A lysine stands out at the head of a short run of hydrophobic strand residues in the target, the double-stranded RNA-binding (DRBM) domain of ribonuclease 3 from Carboxydothermus hydrogenoformans. The binder is a 120-residue nanobody. Every structure and binding outcome described here is computed rather than measured.

Target sequence: DEKTTLQELLQKEKNNVLRYEILLEEGPPHQKIFTAGVIINDKLIATGRGKSKKEAEQEAAKKALELLKN

Starting nanobody: EVQLVESGGGLVQAGGSLRLSCAASGFTVSTYIMYWYRQAPGKEREWVAAITSDGRAYYADSVKGRFTISRDNSKNTVYLQMNSLKPEDTAVYYCNVGIFPGGGDLVDYWGQGTQVTVSS

Backbone model:
């Protein structure tokens, strides 16, 4: 679970405050696409899209994990 | 080392246009969310626009419909096209990125800024 992995990794550093926010909902009700953001220390770091809020948040977390590896 | 260099500011009359550039080095602009912020005298720095790694753009309400953020990956450069400028857009404009250098805490990198002055 990318959200859980990101939370655990950021807690090791103790200086990071992690939250998620739904930035955008697009499309008709039966085909909604959500865009979620990973916000670390009040800065938007990564975004993800999905057919549910949970999927979008997990995709955003996956992208944030990729940035942390660099 | 990470560097951001803004350019394109100047004096313009209300209703006019300017295009700002942010040349980046030390990282690839298409990998990160890139931002424009601005700061008017005596005010806190405020967010203006962002462009995500997949190219989607987001704007503060005060500039929606007038400003367009874009980037040119081949030049590692981000742009802010500012149209229909108003005196309240007068500010120093900053390019910004947040990066995890060495896997530590998030570090914000800022350029030196470029002055935009809109006269009535």
């Amino acid at each position: 679970d990318e959200k859980t992995t990101l939370q655990e990794l950021l807690q090791k550093e103790k200086n990071n405050v992690l939250r998620y926010e739904i930035l955008l909902e697009e499309g008709p009700p039966h085909q909604k696409i959500f865009t979620a953001g990973v916000i670390i220390n009040d800065k938007l770091i990564a975004t993800g899209r999905g057919k549910s809020k949970k999927e979008a948040e997990q995709e955003a977390a996956k992208k944030a994990l990729e940035l942390l590896k660099n | 080392e990470v560097q951001l260099v803004e350019s394109g500011g100047g004096l313009v009359q209300a209703g006019g246009s300017l295009r700002l550039s942010c040349a980046a080095s030390g990282f690839t602009v298409s990998t990160y969310i890139m931002y424009w912020y601005r700061q008017a005298p005596g005010k806190e720095r405020e967010w203006v626009a962002a462009i995500t790694s997949d190219g989607r753009a987001y704007y503060a309400d005060s500039v929606k419909g007038r400003f367009t953020i874009s980037r040119d990956n081949s030049k590692n450069t981000v742009y802010l096209q500012m149209n229909s400028l108003k005196p309240e857009d007068t500010a120093v404009y900053y390019c910004n990125v947040g990066i995890f250098p060495g896997g530590g805490d998030l570090v914000d990198y800022w350029g030196q800024g470029t002055q935009v002055t809109v006269s009535s």

Residues are numbered sequentially along each chain, not by an antibody scheme. Each variant is built from and compared with the reference, the best design so far, initially the starting nanobody.

## Variant 1: G98E

Problem: True or false: G98E, in CDR3, would outperform the reference in binding the target.

Solution: False, it is predicted to underperform. A flexible glycine becomes a charged glutamate, but neither design docks reliably, so contacts cannot explain the loss.

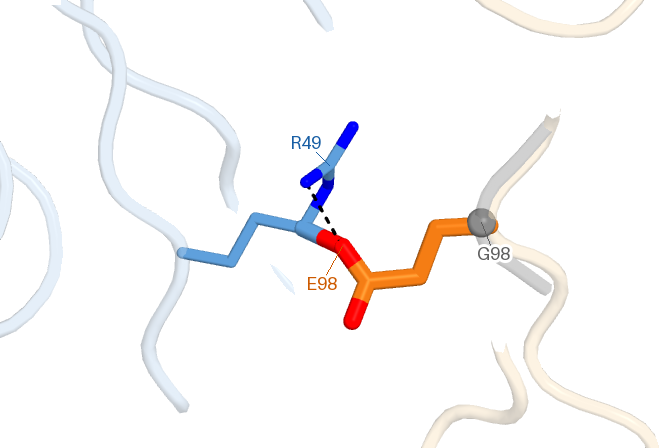
G98E near target R49, with the old binder laid onto the new pose, the old residue gray, the new one orange and the target blue. Here and below, any dashes link polar atoms that lie close in one sampled model; the description keeps to bonds found in a majority of the models.

## Variant 2: G104I

Problem: G104I, in CDR3, would impair recognition of the target. True?

Solution: Not true; predicted recognition stays steady. Adding this hydrophobic side chain leaves the binding mode uncertain, and the reference stands.

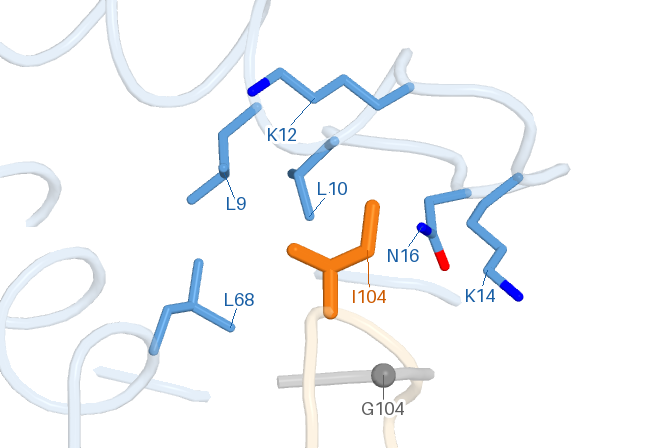
G104I with target L9, L10, K12, K14, N16 and L68.

## Variant 3: D54G

Problem: True or false: relative to the reference, D54G in CDR2 would favor binding.

Solution: False; it is expected to disfavor binding. The loop loses a negative charge, but there is no dependable pose in which to trace the effect.

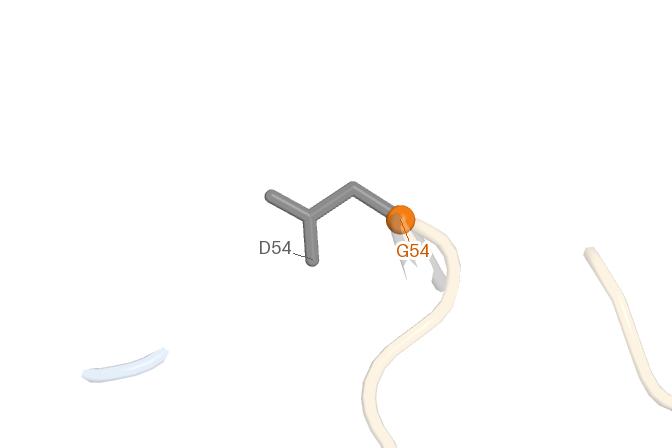
D54G, with the old binder laid onto the new pose and no target residue close enough to draw.

## Variant 4: Y58A

Problem: Is Y58A, in CDR2, worth pursuing for binding?

Solution: No, it is predicted to bind worse. The aromatic ring may offer useful surface, though neither design is placed with confidence.

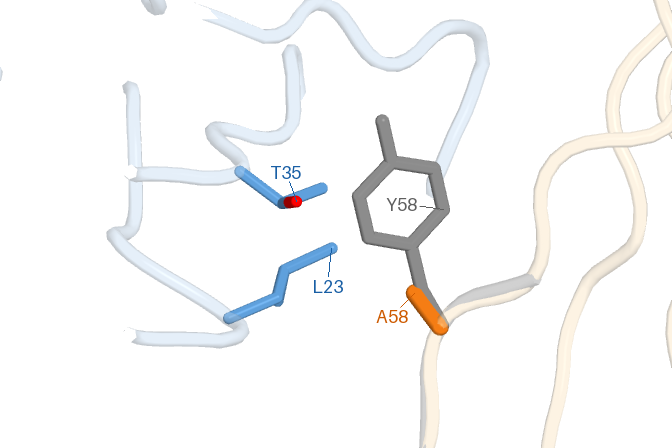
Y58A near target L23 and T35, with the old binder laid onto the new pose.

## Variant 5: D108S

Problem: True or false: D108S, in CDR3, would bind better than the reference.

Solution: False, its computed binding is worse. The lost negative charge may matter, but the docking is too uncertain to identify a partner.

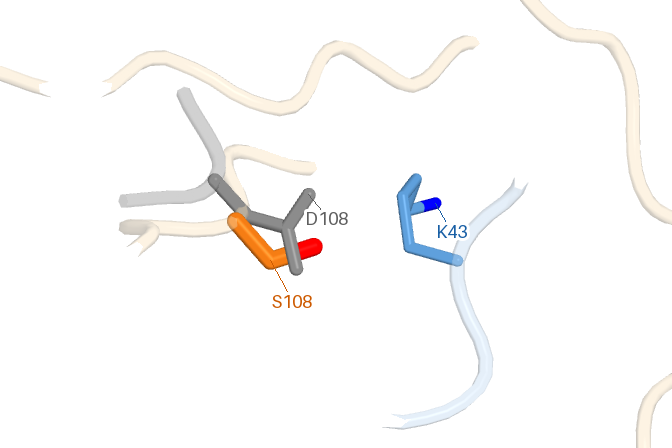
D108S beside target K43.

## Variant 6: I33S

Problem: I33S, in CDR1, would impair recognition. True?

Solution: True, modelled recognition is impaired. Serine gives up hydrophobic bulk, a plausible cost that the unsettled poses cannot confirm. The starting nanobody remains the reference.

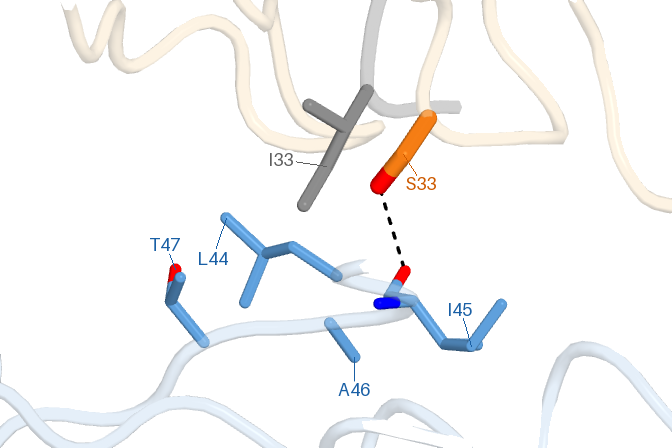
I33S with target L44, I45, A46 and T47.

## Variant 7: G104I and D108E

Problem: True or false: G104I and D108E together, both in CDR3, would favor binding.

Solution: True, predicted binding improves, and both mutations carry forward. A credible pose now appears: binder I104 rests against target L10, K12, E13 and L68, while binder E108 lies against target K43 and forms a salt bridge with it. Glutamate's extra reach may suit that lysine. G104I alone is neutral, which points to D108E, either by itself or in combination.

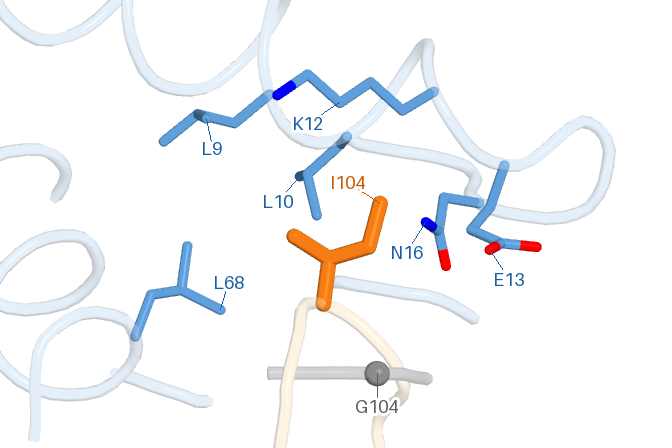
G104I, one of the paired mutations, with target L9, L10, K12, E13, N16 and L68.

## Variant 8: Y35F

Problem: Is Y35F, in CDR1, worth pursuing?

Solution: Yes, it is predicted to bind better and becomes the reference. The tyrosine contacts target K43 and hydrogen-bonds to the backbone of target L44; phenylalanine gives up that bond and packs against both residues. A plain ring may fit this strand more closely.

Elsewhere, binder Y37 loses its hydrogen bond to target K43, and binder R56 trades a salt bridge with target E26 for packing against target R49.

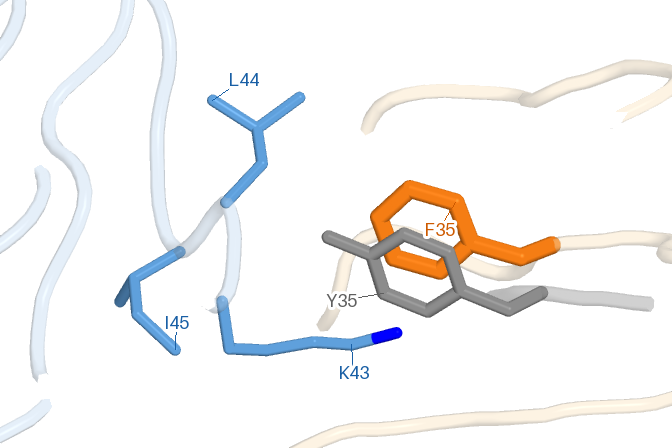
Y35F with target K43, L44 and I45.

## Variant 9: T31I

Problem: True or false: T31I, in CDR1, would outperform the reference.

Solution: True, it binds better in the prediction and is kept. Threonine only grazes target L67, whereas isoleucine settles against it. A larger, nonpolar side chain probably makes a better partner for this helix leucine.

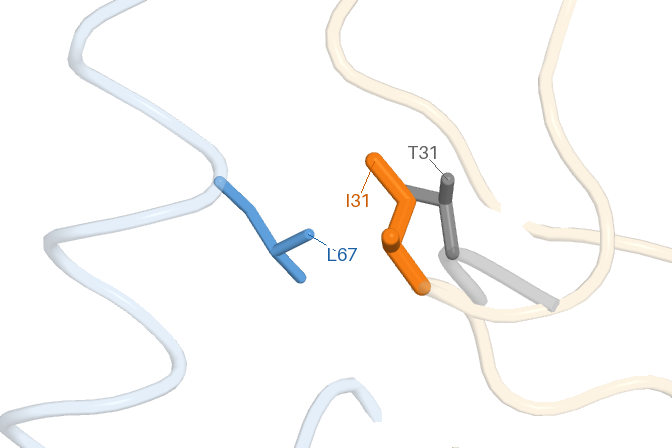
T31I beside target L67.

## Variant 10: S53V

Problem: S53V, in CDR2, would impair recognition. True?

Solution: True, predicted recognition falls sharply, and serine stays. Its faint contact with target K63 gives way to no lasting contact for valine, and binder I31 loses its packing against target L67. The branched side chain may disturb the seating of the neighboring loops.

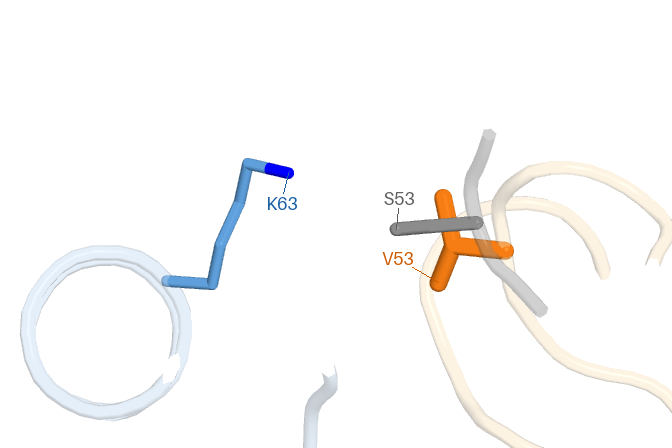
S53V near target K63.

## Variant 11: F100M

Problem: True or false: relative to the reference, F100M in CDR3 would favor binding.

Solution: False; it is expected to disfavor binding and is dropped. Phenylalanine meets target I45 and L68. Methionine keeps L68 but exchanges I45 for target I40, which binder L106 stops contacting. The rigid ring may organize this hydrophobic cluster better than a flexible chain.

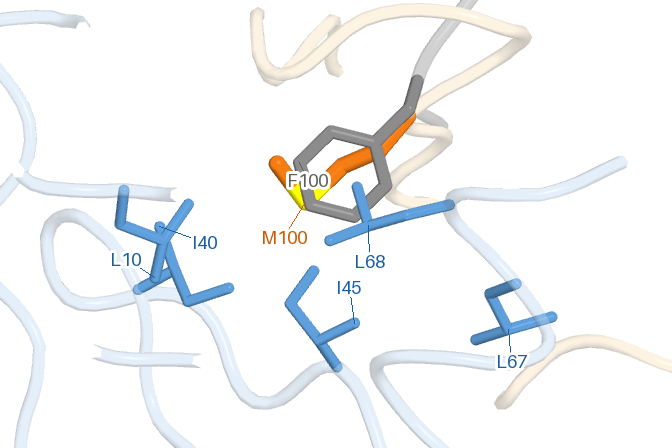
F100M among target L10, I40, I45, L67 and L68.

## Variant 12: I104L

Problem: Is I104L, in CDR3, worth pursuing?

Solution: Not for binding, which is predicted to be about unchanged, so isoleucine stays. Both residues contact target L9 and E13 and make a backbone hydrogen bond to target N16. Leucine swaps target L10 for L68, apparently an even hydrophobic trade.

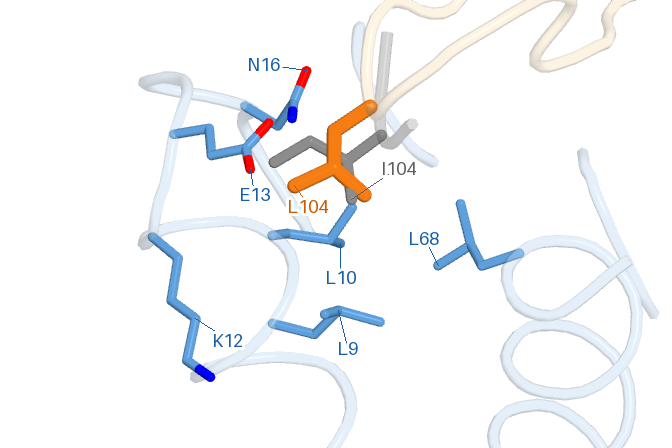
I104L with target L9, L10, K12, E13, N16 and L68.

## Variant 13: D54G

Problem: True or false: D54G, now made in CDR2 of the current reference, would outperform it.

Solution: False, predicted binding is far worse, and aspartate stays. It only brushes target R49 and K63, yet with glycine the nanobody no longer docks reliably. Such light contacts hardly explain the loss; aspartate may steady the loop or complement the nearby positive charges.

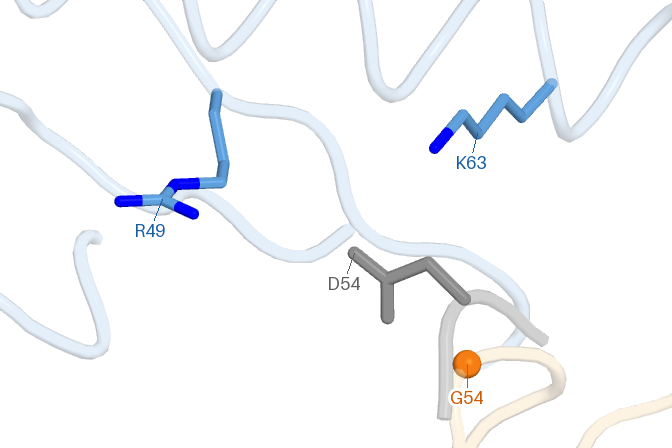
D54G near target R49 and K63.

## Variant 14: D105N

Problem: D105N, in CDR3, would impair recognition. True?

Solution: Not true; modelled recognition improves, and the mutation is kept. Aspartate has no stable target contact, while asparagine lightly touches target E13. Removing a negative charge near that glutamate may ease repulsion. The gain comes even though binder L106 loses its packing against target I40.

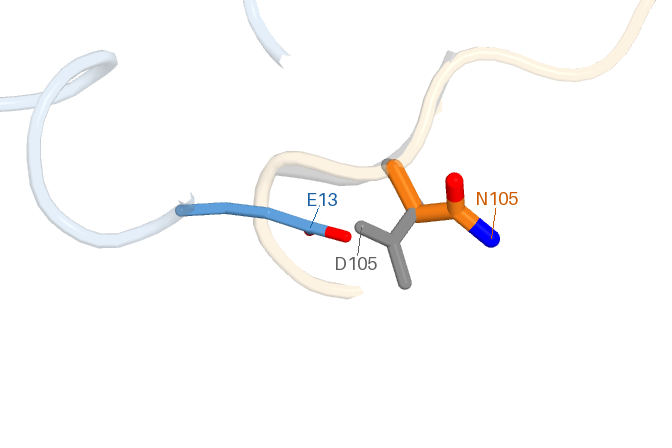
D105N beside target E13.

## Variant 15: Y58W

Problem: True or false: Y58W, in CDR2, would favor binding.

Solution: True, computed binding improves, making this the reference. Tyrosine skims target L24 and T35, while tryptophan presses against both and reaches target L23. Its broader ring probably covers these strand residues better. Binder L106 also regains target I40, while binder R56 stops packing against target R49.

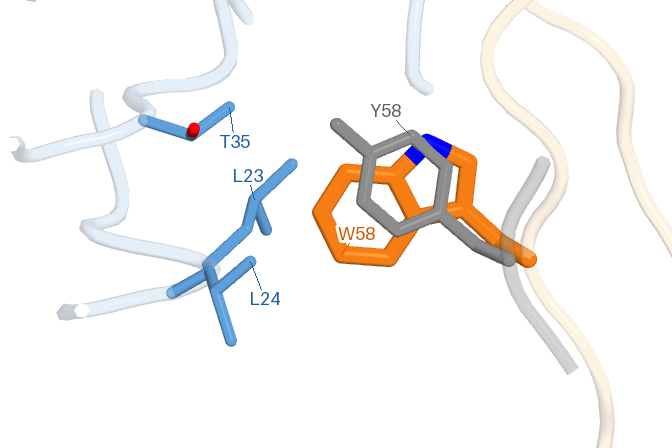
Y58W with target L23, L24 and T35.

## Variant 16: N105R

Problem: Is N105R, in CDR3, worth pursuing?

Solution: Not for binding; the prediction is about the same, and asparagine stays. Its light touch on target E13 is lost, and arginine finds no steady partner. Avoiding negative charge here seems to matter more than adding positive charge.

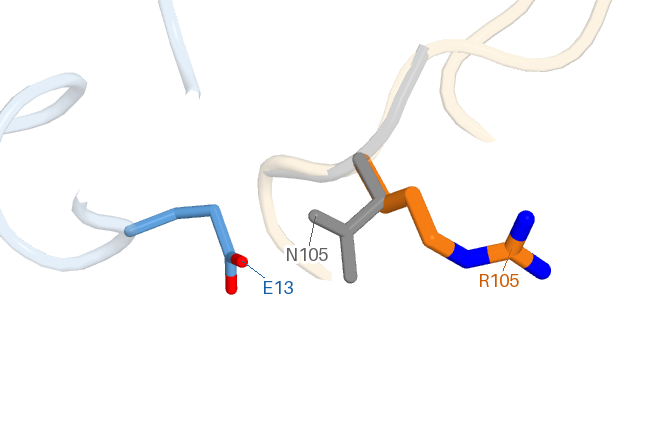
N105R near target E13.

## Variant 17: I104A

Problem: True or false: I104A, in CDR3, would outperform the reference.

Solution: False, the two are predicted to tie, so isoleucine remains. Alanine loses target L9, K12 and L68 but keeps L10, E13 and the backbone hydrogen bond to N16. A new backbone hydrogen bond to target E13, and packing of binder N105 against target K14, may compensate.

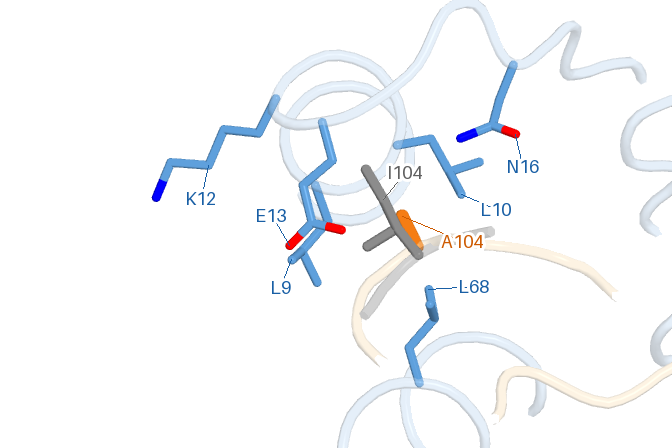
I104A with target L9, L10, K12, E13, N16 and L68.

## Variant 18: R56S

Problem: R56S, in CDR2, would impair recognition. True?

Solution: Not true; predicted recognition holds steady, and the reference stands. Arginine forms a salt bridge with target E26 but also sits near the positive target R49, whereas serine makes no lasting contact. The lost attraction and the relieved repulsion may cancel.

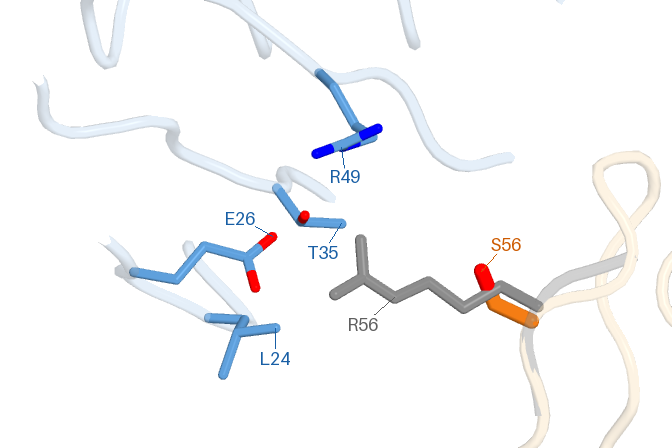
R56S with target L24, E26, T35 and R49.

## What the predictions favor

The best design carries T31I, Y35F, Y58W, G104I, D105N and D108E. It is predicted to bind far better than the starting nanobody, with a confidently modelled interface.

Final sequence: EVQLVESGGGLVQAGGSLRLSCAASGFTVSIYIMFWYRQAPGKEREWVAAITSDGRAWYADSVKGRFTISRDNSKNTVYLQMNSLKPEDTAVYYCNVGIFPGGINLVEYWGQGTQVTVSS

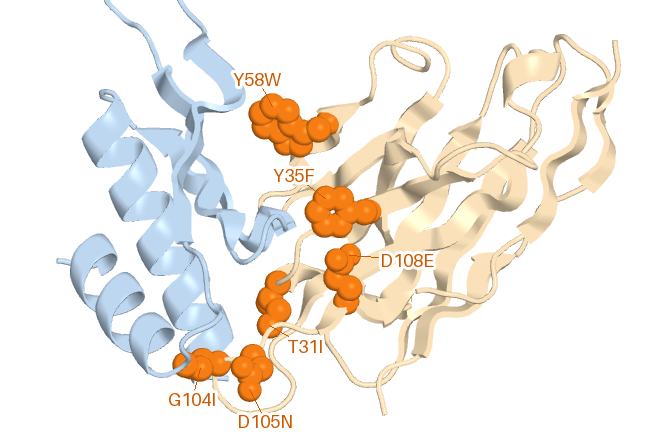
The final complex, with the target pale blue, the binder pale orange and the side chains that differ from the start as orange spheres.

The predictions favor a binder that surrounds target K43. Binder E108 supplies a salt bridge, Y37 and N96 supply hydrogen bonds in the final model, and F35 and L106 lie against the lysine.

Around it, they favor hydrophobic side chains on the binder: isoleucine at 31, beside Y32, for target L67; isoleucine at 33 and phenylalanine at 35 for the strand around target L44; tryptophan at 58 for target L23, L24 and T35; and phenylalanine at 100 for target L68. Other binder positions are more tolerant: 104 accepts isoleucine, leucine or alanine, 105 asparagine or arginine, and 56 arginine or serine.

They argue against aspartate at binder position 105, methionine at 100 and, on the evidence of uncertain poses, glutamate at 98, alanine at 58 and serine at 33 or 108. They strongly favor keeping binder S53 and D54, which hardly meet the target but whose mutation to valine and glycine, respectively, brings the largest predicted losses.